This site on the aldehyde-activating protein from Gammaproteobacteria offers a binder little hydrophobic surface to bury. Its strands and loops present mostly small hydroxyl side chains, backbone groups and charges, so a nanobody has to combine polar pairing with whatever packing it can find. All structures and effects described here come from computational prediction and may not reflect real binding.

Target sequence: MNYSSTCSCGKVAIKISLPKNIEEYEPRACDCDFCMARSLSYLSDSNGQLKVYHSSELEPFKQGSEQASFWQCSSCHDLVVVTCEIDNHTKGAINARMFEKQYNLKPAVSVSPKTLAPEEKLNRWNTVWLKVEFCD

Starting nanobody: EVQLLESGGGLVQPGGSLRLSCAASGRTFGLALMAWFRQAPGKERELVSEIFLGGRAFYADSVKGRFTISRDNSKNTLYLQMNSLKPEDTAVYYCNALAARGGYRDLYWGQGTLVTVSS

Here is the predicted structure of the unmutated complex.
Amino acid sequence: MNYSSTCSCGKVAIKISLPKNIEEYEPRACDCDFCMARSLSYLSDSNGQLKVYHSSELEPFKQGSEQASFWQCSSCHDLVVVTCEIDNHTKGAINARMFEKQYNLKPAVSVSPKTLAPEEKLNRWNTVWLKVEFCD
Amino acid sequence: EVQLLESGGGLVQPGGSLRLSCAASGRTFGLALMAWFRQAPGKERELVSEIFLGGRAFYADSVKGRFTISRDNSKNTLYLQMNSLKPEDTAVYYCNALAARGGYRDLYWGQGTLVTVSS
């Protein structure tokens, strides 16, 4: 099942392929200070794929343990995707807010990835995150 | 506060062509994503084609090579050129737009236009 959205200014476009209906997923809300302050939650599926178009309009930054990159639009500052590199592949999760007006998403569930060791965090992300491709 | 109005539907023979139009009116600034969906009787609404503000377009596999989406931002109008029409293309076609601007997101639907492909 394929879904599309953009950042608030329209410069960055995304397409996500999910094996289930997007409304069946429970978005995951990280309980770290950064994510809570911004009310961030994420969608992913290890059998899914995310394509990010005009990715040159995104700027990365690090937070917390700095294992993942957070990608925001350089113009409107919407957070689009978080990624990490695992075994020469880009894996990531999409900001669920990208779809909040298009679909009736389930309420987010709280998760505490900061309680995991760095290697355990990478293993978890590899099992739950999307394959990500940046397209220009 | 955006209204979408489809036109150009009708009855056509297999192999024929139609051009659908969708006129957007109201507060049309920030229509970042526009799309055509279709719904055949007894089926779920499905994406046919979509076009982003920058002009990048995508197509469902069932219509790729036969349909062409375009938009005229000066007229706030979305088009779908449908060639080599098949009975399976028979559906109500809906215009869809995502307004995304300054933290504001809203989704709009047209009322639909019927396309019938039959001998």

Residues are numbered sequentially along each chain, without an antibody numbering scheme. Each candidate is made from the parent sequence, the best design up to that point.

## Candidate 1: L107→Y

The binder's L107, in CDR3, rests against target Q102. Compared with the parent sequence, the L107→Y variant is predicted to bind better, and it is carried forward. Tyrosine keeps the same partner, and its flat ring probably gives the glutamine a broader surface to lie against.

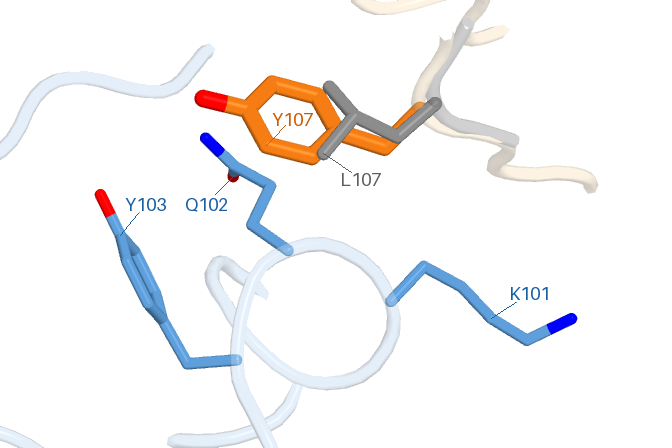
L107→Y, with the old side chain in gray, the new one in orange and target K101, Q102 and Y103 in blue. Each close-up shows one of several predicted models, with close polar atoms joined by dashes; the text follows the consensus of the predictions, so the two can differ.

## Candidate 2: A32→G

In CDR1, the methyl group of A32 sits against target T6. Should A32→G be adopted, the target is expected to be held more weakly, so alanine stays. Glycine only grazes target T6 and G10, and the backbone hydrogen bond between binder R101 and target S8 disappears. Lost packing and a looser loop are plausible causes.

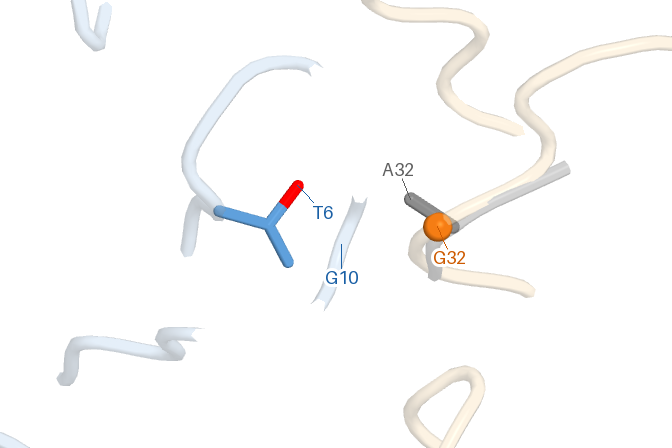
A32→G beside target T6 and G10.

## Candidate 3: A32→N

This replacement puts an amide where the same alanine meets target T6. For A32→N, we'd expect binding to be far stronger than the parent's, and it becomes the parent sequence.

Asparagine lies against target T6 and G10 and hydrogen-bonds to T6 and to the backbone of C7 and S8. A short amide both donates and accepts hydrogen bonds, which seems to suit this loop. The backbone bond from binder R101 to S8 is lost here too, so it appears dispensable.

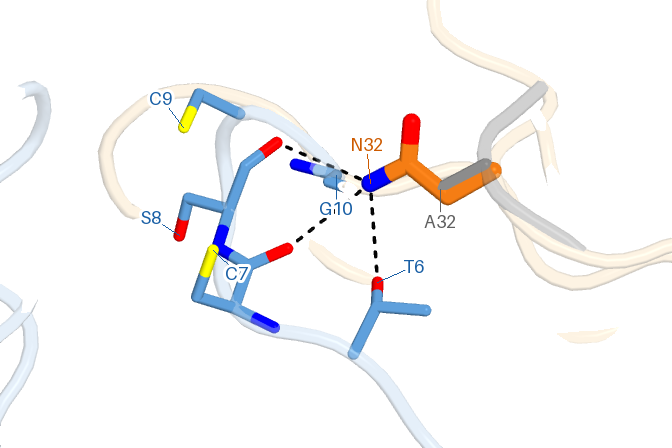
A32→N with target residues T6 through G10.

## Candidate 4: N32→L and G102→T

N32→L changes the residue bonded to target T6, C7 and S8, while G102→T changes a CDR3 residue that brushes S8. Predicted binding is far worse than the parent's, and neither replacement is kept. No reliable binding arrangement emerges. Leucine is close to asparagine in size but cannot form its side-chain hydrogen bonds, a likely cost, although the two replacements cannot be judged separately.

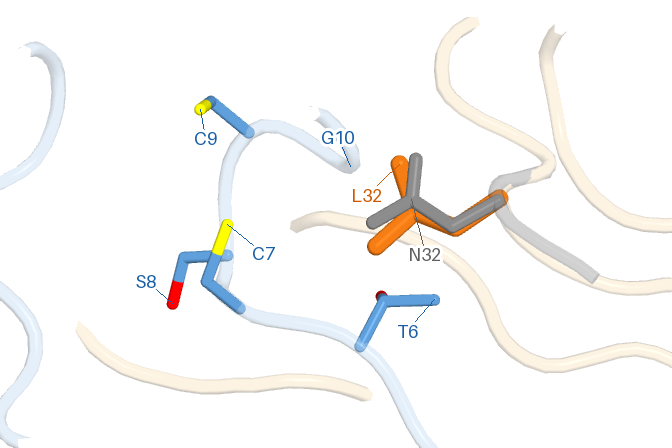
N32→L with target residues T6 through G10.

## Candidate 5: Y107→S

The ring of binder Y107 lies against target Q102. With Y107→S, the modelled hold on the target is far weaker, and tyrosine stays. The complex is too uncertain for contacts to be read, but serine is presumably too small to cover the glutamine as leucine or tyrosine does.

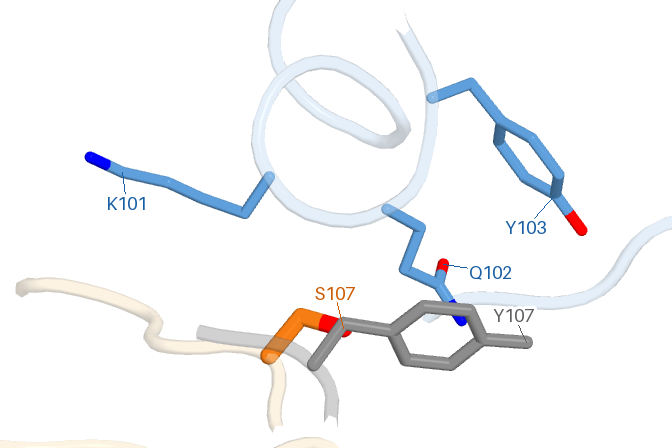
Y107→S near target K101, Q102 and Y103.

## Candidate 6: L98→N

L98, also in CDR3, is another binder residue resting on target Q102. We'd expect L98→N to bind far more weakly than the parent sequence, which stands. Asparagine makes only glancing contact with target S4, S5 and Q102, and binder R105 loses a hydrogen bond to the backbone of target M98. The amide apparently gives up nonpolar packing without finding a polar partner.

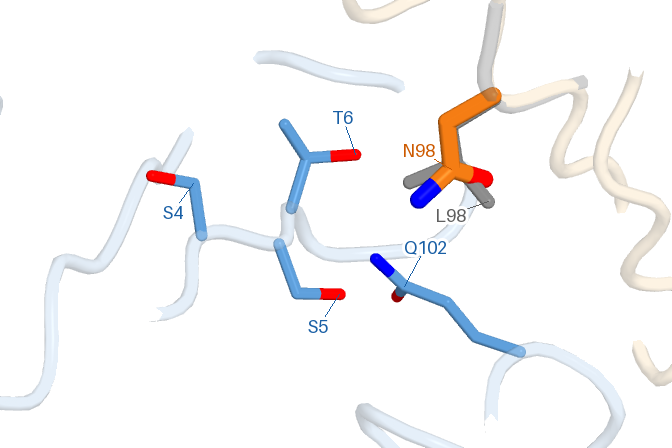
L98→N among target S4, S5, T6 and Q102.

## Candidate 7: L53→G

L53, in CDR2, only skims target C9. Set against the parent sequence, L53→G is predicted to bind worse and is dropped. Glycine has no consistent target contact, and the salt bridge from binder R105 to target D78 is lost. The direct contacts explain little; glycine may make CDR2 too flexible.

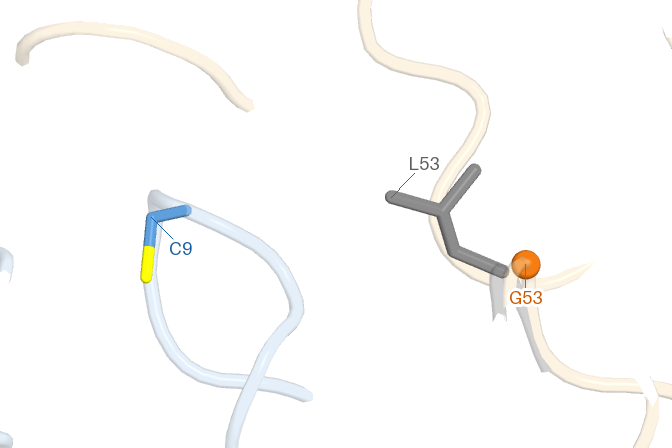
L53→G near target C9.

## Candidate 8: F52→Q and Y107→A

F52→Q replaces the CDR2 ring that covers target T6 and A13, and Y107→A replaces the ring on target Q102. Should both be adopted, the predicted grip is far weaker, so the parent sequence is unchanged. The binder cannot be placed with confidence. Loss of aromatic packing is a reasonable explanation, but each replacement's share is unknown.

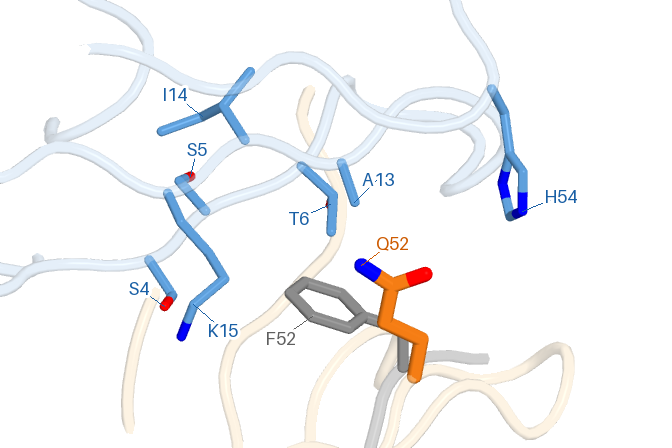
F52→Q, overlaid on the parent's pose, with target residues including T6, A13 and K15.

## Candidate 9: N32→S

Binder N32 touches target T6 and G10 and bonds to T6 and the C7 and S8 backbone. For N32→S, expected binding falls far below the parent's, and asparagine stays. Serine keeps the bond and packing with T6 but loses the rest. It is probably too short, which suggests that reaching the loop backbone is much of asparagine's value.

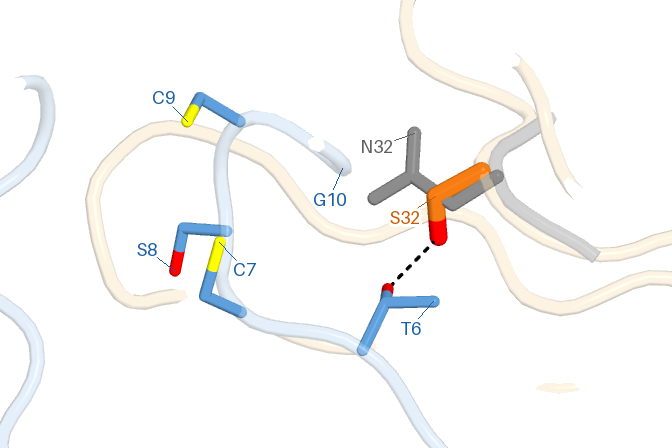
N32→S with target residues T6 through G10.

## Candidate 10: R56→L and G102→N

R56→L changes a CDR2 residue that leans on target Y53 and hydrogen-bonds to the backbone of target D136. G102→N changes the glycine that brushes target S8. The pair's computed binding is better than the parent's, and both are carried forward.

Leucine keeps the Y53 contact without the D136 bond, N102 still only brushes S8, and binder R105 loses its salt bridge to target D78. Leucine may suit the aromatic ring better than a flexible, charged arginine, but the gain cannot be assigned to either replacement alone.

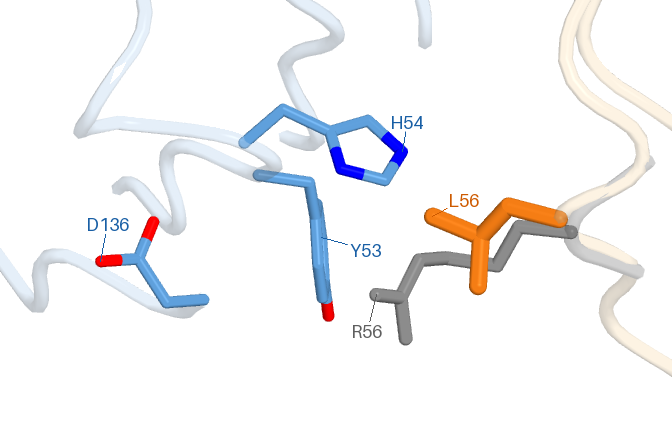
R56→L with target Y53, H54 and D136.

## Candidate 11: N32→E

This replacement puts an acid in place of the binder amide bonded to target T6, C7 and S8. With N32→E, the target is predicted to be held far more weakly, and the candidate is set aside. There is no dependable model of the complex. Glutamate is longer, costly to bury and unable to donate side-chain hydrogen bonds, any of which could spoil the fit.

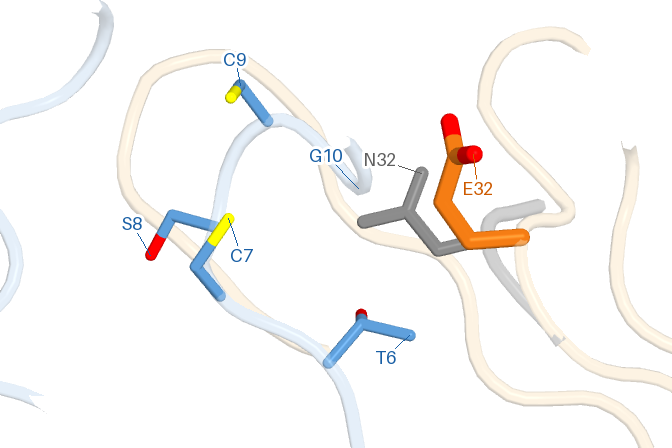
N32→E with target residues T6 through G10.

## Candidate 12: L33→V

L33, in CDR1, contacts target S4. For L33→V, we'd expect weaker binding than the parent's, so leucine stays. Valine loses S4 and only grazes target T6, although binder R105 regains its salt bridge to target D78. The shorter side chain probably cannot span the gap to the strand.

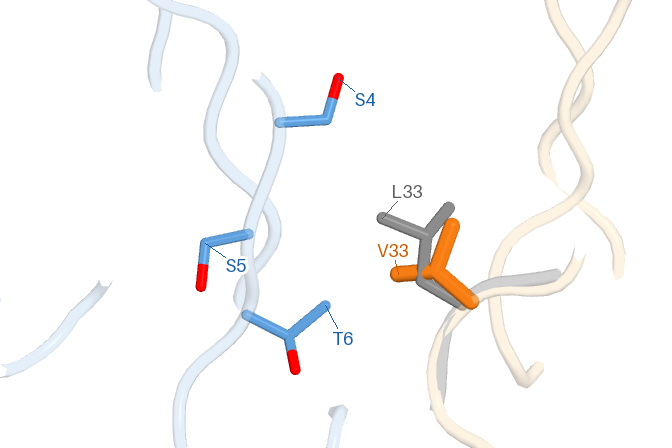
L33→V beside target S4, S5 and T6.

## Candidate 13: F52→K

Binder F52, lying over target T6 and A13, is now replaced alone. The F52→K variant is predicted to bind far worse than the parent sequence and is not kept. Its position on the target is uncertain. A flexible, charged chain is likely a poor substitute for a ring over the methyl groups of threonine and alanine.

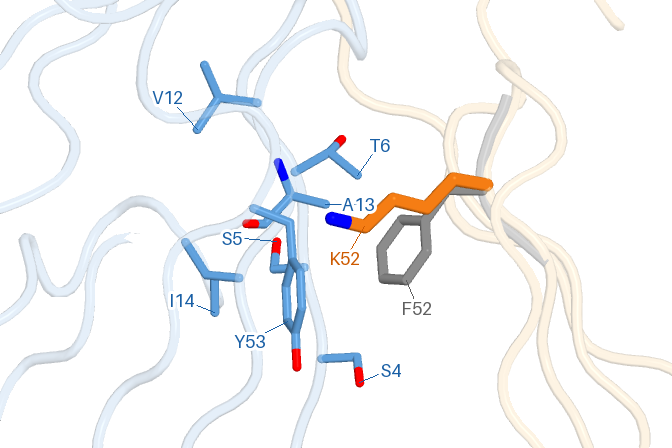
F52→K, overlaid on the parent's pose, with target residues including T6, A13 and Y53.

## Candidate 14: L98→N

In the current parent sequence, which carries L56 and N102, L98 sits against target S5 and Q102. Should L98→N be adopted here, the expected hold is again far weaker, and leucine stays. Asparagine scarcely reaches target S4 and Q102, while binder R105 loses its bond to the target M98 backbone and regains the D78 salt bridge. The repeat suggests that leucine both fills space and helps position R105.

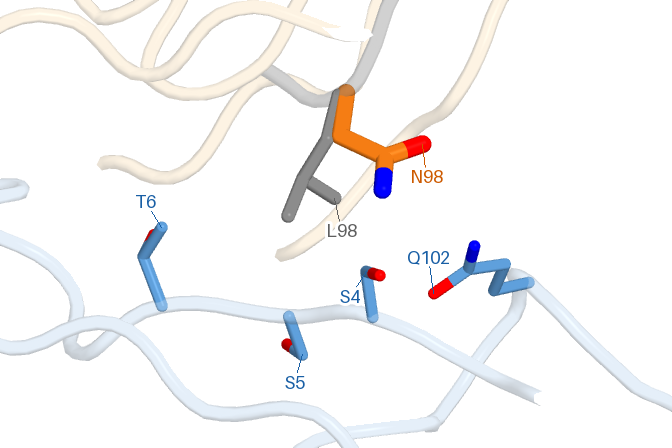
L98→N with target S4, S5, T6 and Q102.

## Candidate 15: R101→S

R101, in CDR3, has only marginal contact with target S8 in the parent sequence. For R101→S, we'd expect binding about on par with the parent's, and the parent is retained. Serine touches S8 just as lightly, so the arginine side chain seems to contribute little.

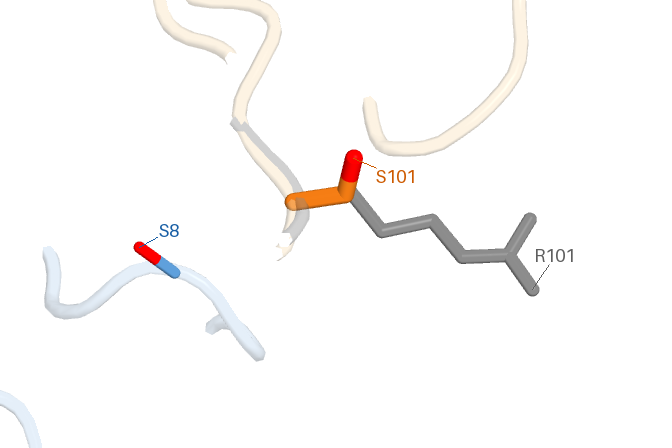
R101→S beside target S8.

## The resulting design

The best design is candidate 10, which carries A32→N, R56→L, G102→N and L107→Y. It is predicted to bind far better than the starting nanobody, with a confidently modelled interface.

Final sequence: EVQLLESGGGLVQPGGSLRLSCAASGRTFGLNLMAWFRQAPGKERELVSEIFLGGLAFYADSVKGRFTISRDNSKNTLYLQMNSLKPEDTAVYYCNALAARNGYRDYYWGQGTLVTVSS

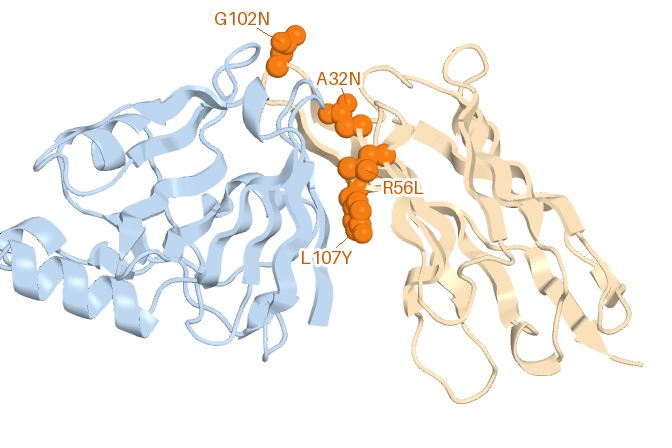
The final complex, with the target in pale blue, the binder in pale orange and side chains that differ from the start as orange spheres.

## What this target wants

The predictions favor a short, neutral amide at binder position 32, where asparagine bonds to target T6 and the backbone of C7 and S8. Around it they favor substantial packing side chains: leucine at 33 against target S4, phenylalanine at 52 over T6 and A13, leucine at 98 against S5 and Q102, and tyrosine at 107 on Q102. Leucine at 56, against target Y53, is supported only together with binder N102. Leucine is preferred to glycine at 53, while 101 accepts either arginine or serine.

Other modelled contacts are untested by replacement. Binder E50 pairs with target S4 and K15, F58 rests on K15 and Y53, A100 meets S8, and D106 forms a salt bridge with K101. Binder R105 bonds to target S5 and the backbone of T6 and M98. Its salt bridge to D78 comes and goes without tracking the outcome, so it is a poor guide.

The predictions argue against shortening or charging position 32, trimming the side chains at 33 or 107, and putting polar residues in place of F52 or L98. Polar as this surface is, it appears to reward a polar side chain where that side chain reaches its hydrogen-bond partners, and close nonpolar or aromatic packing elsewhere.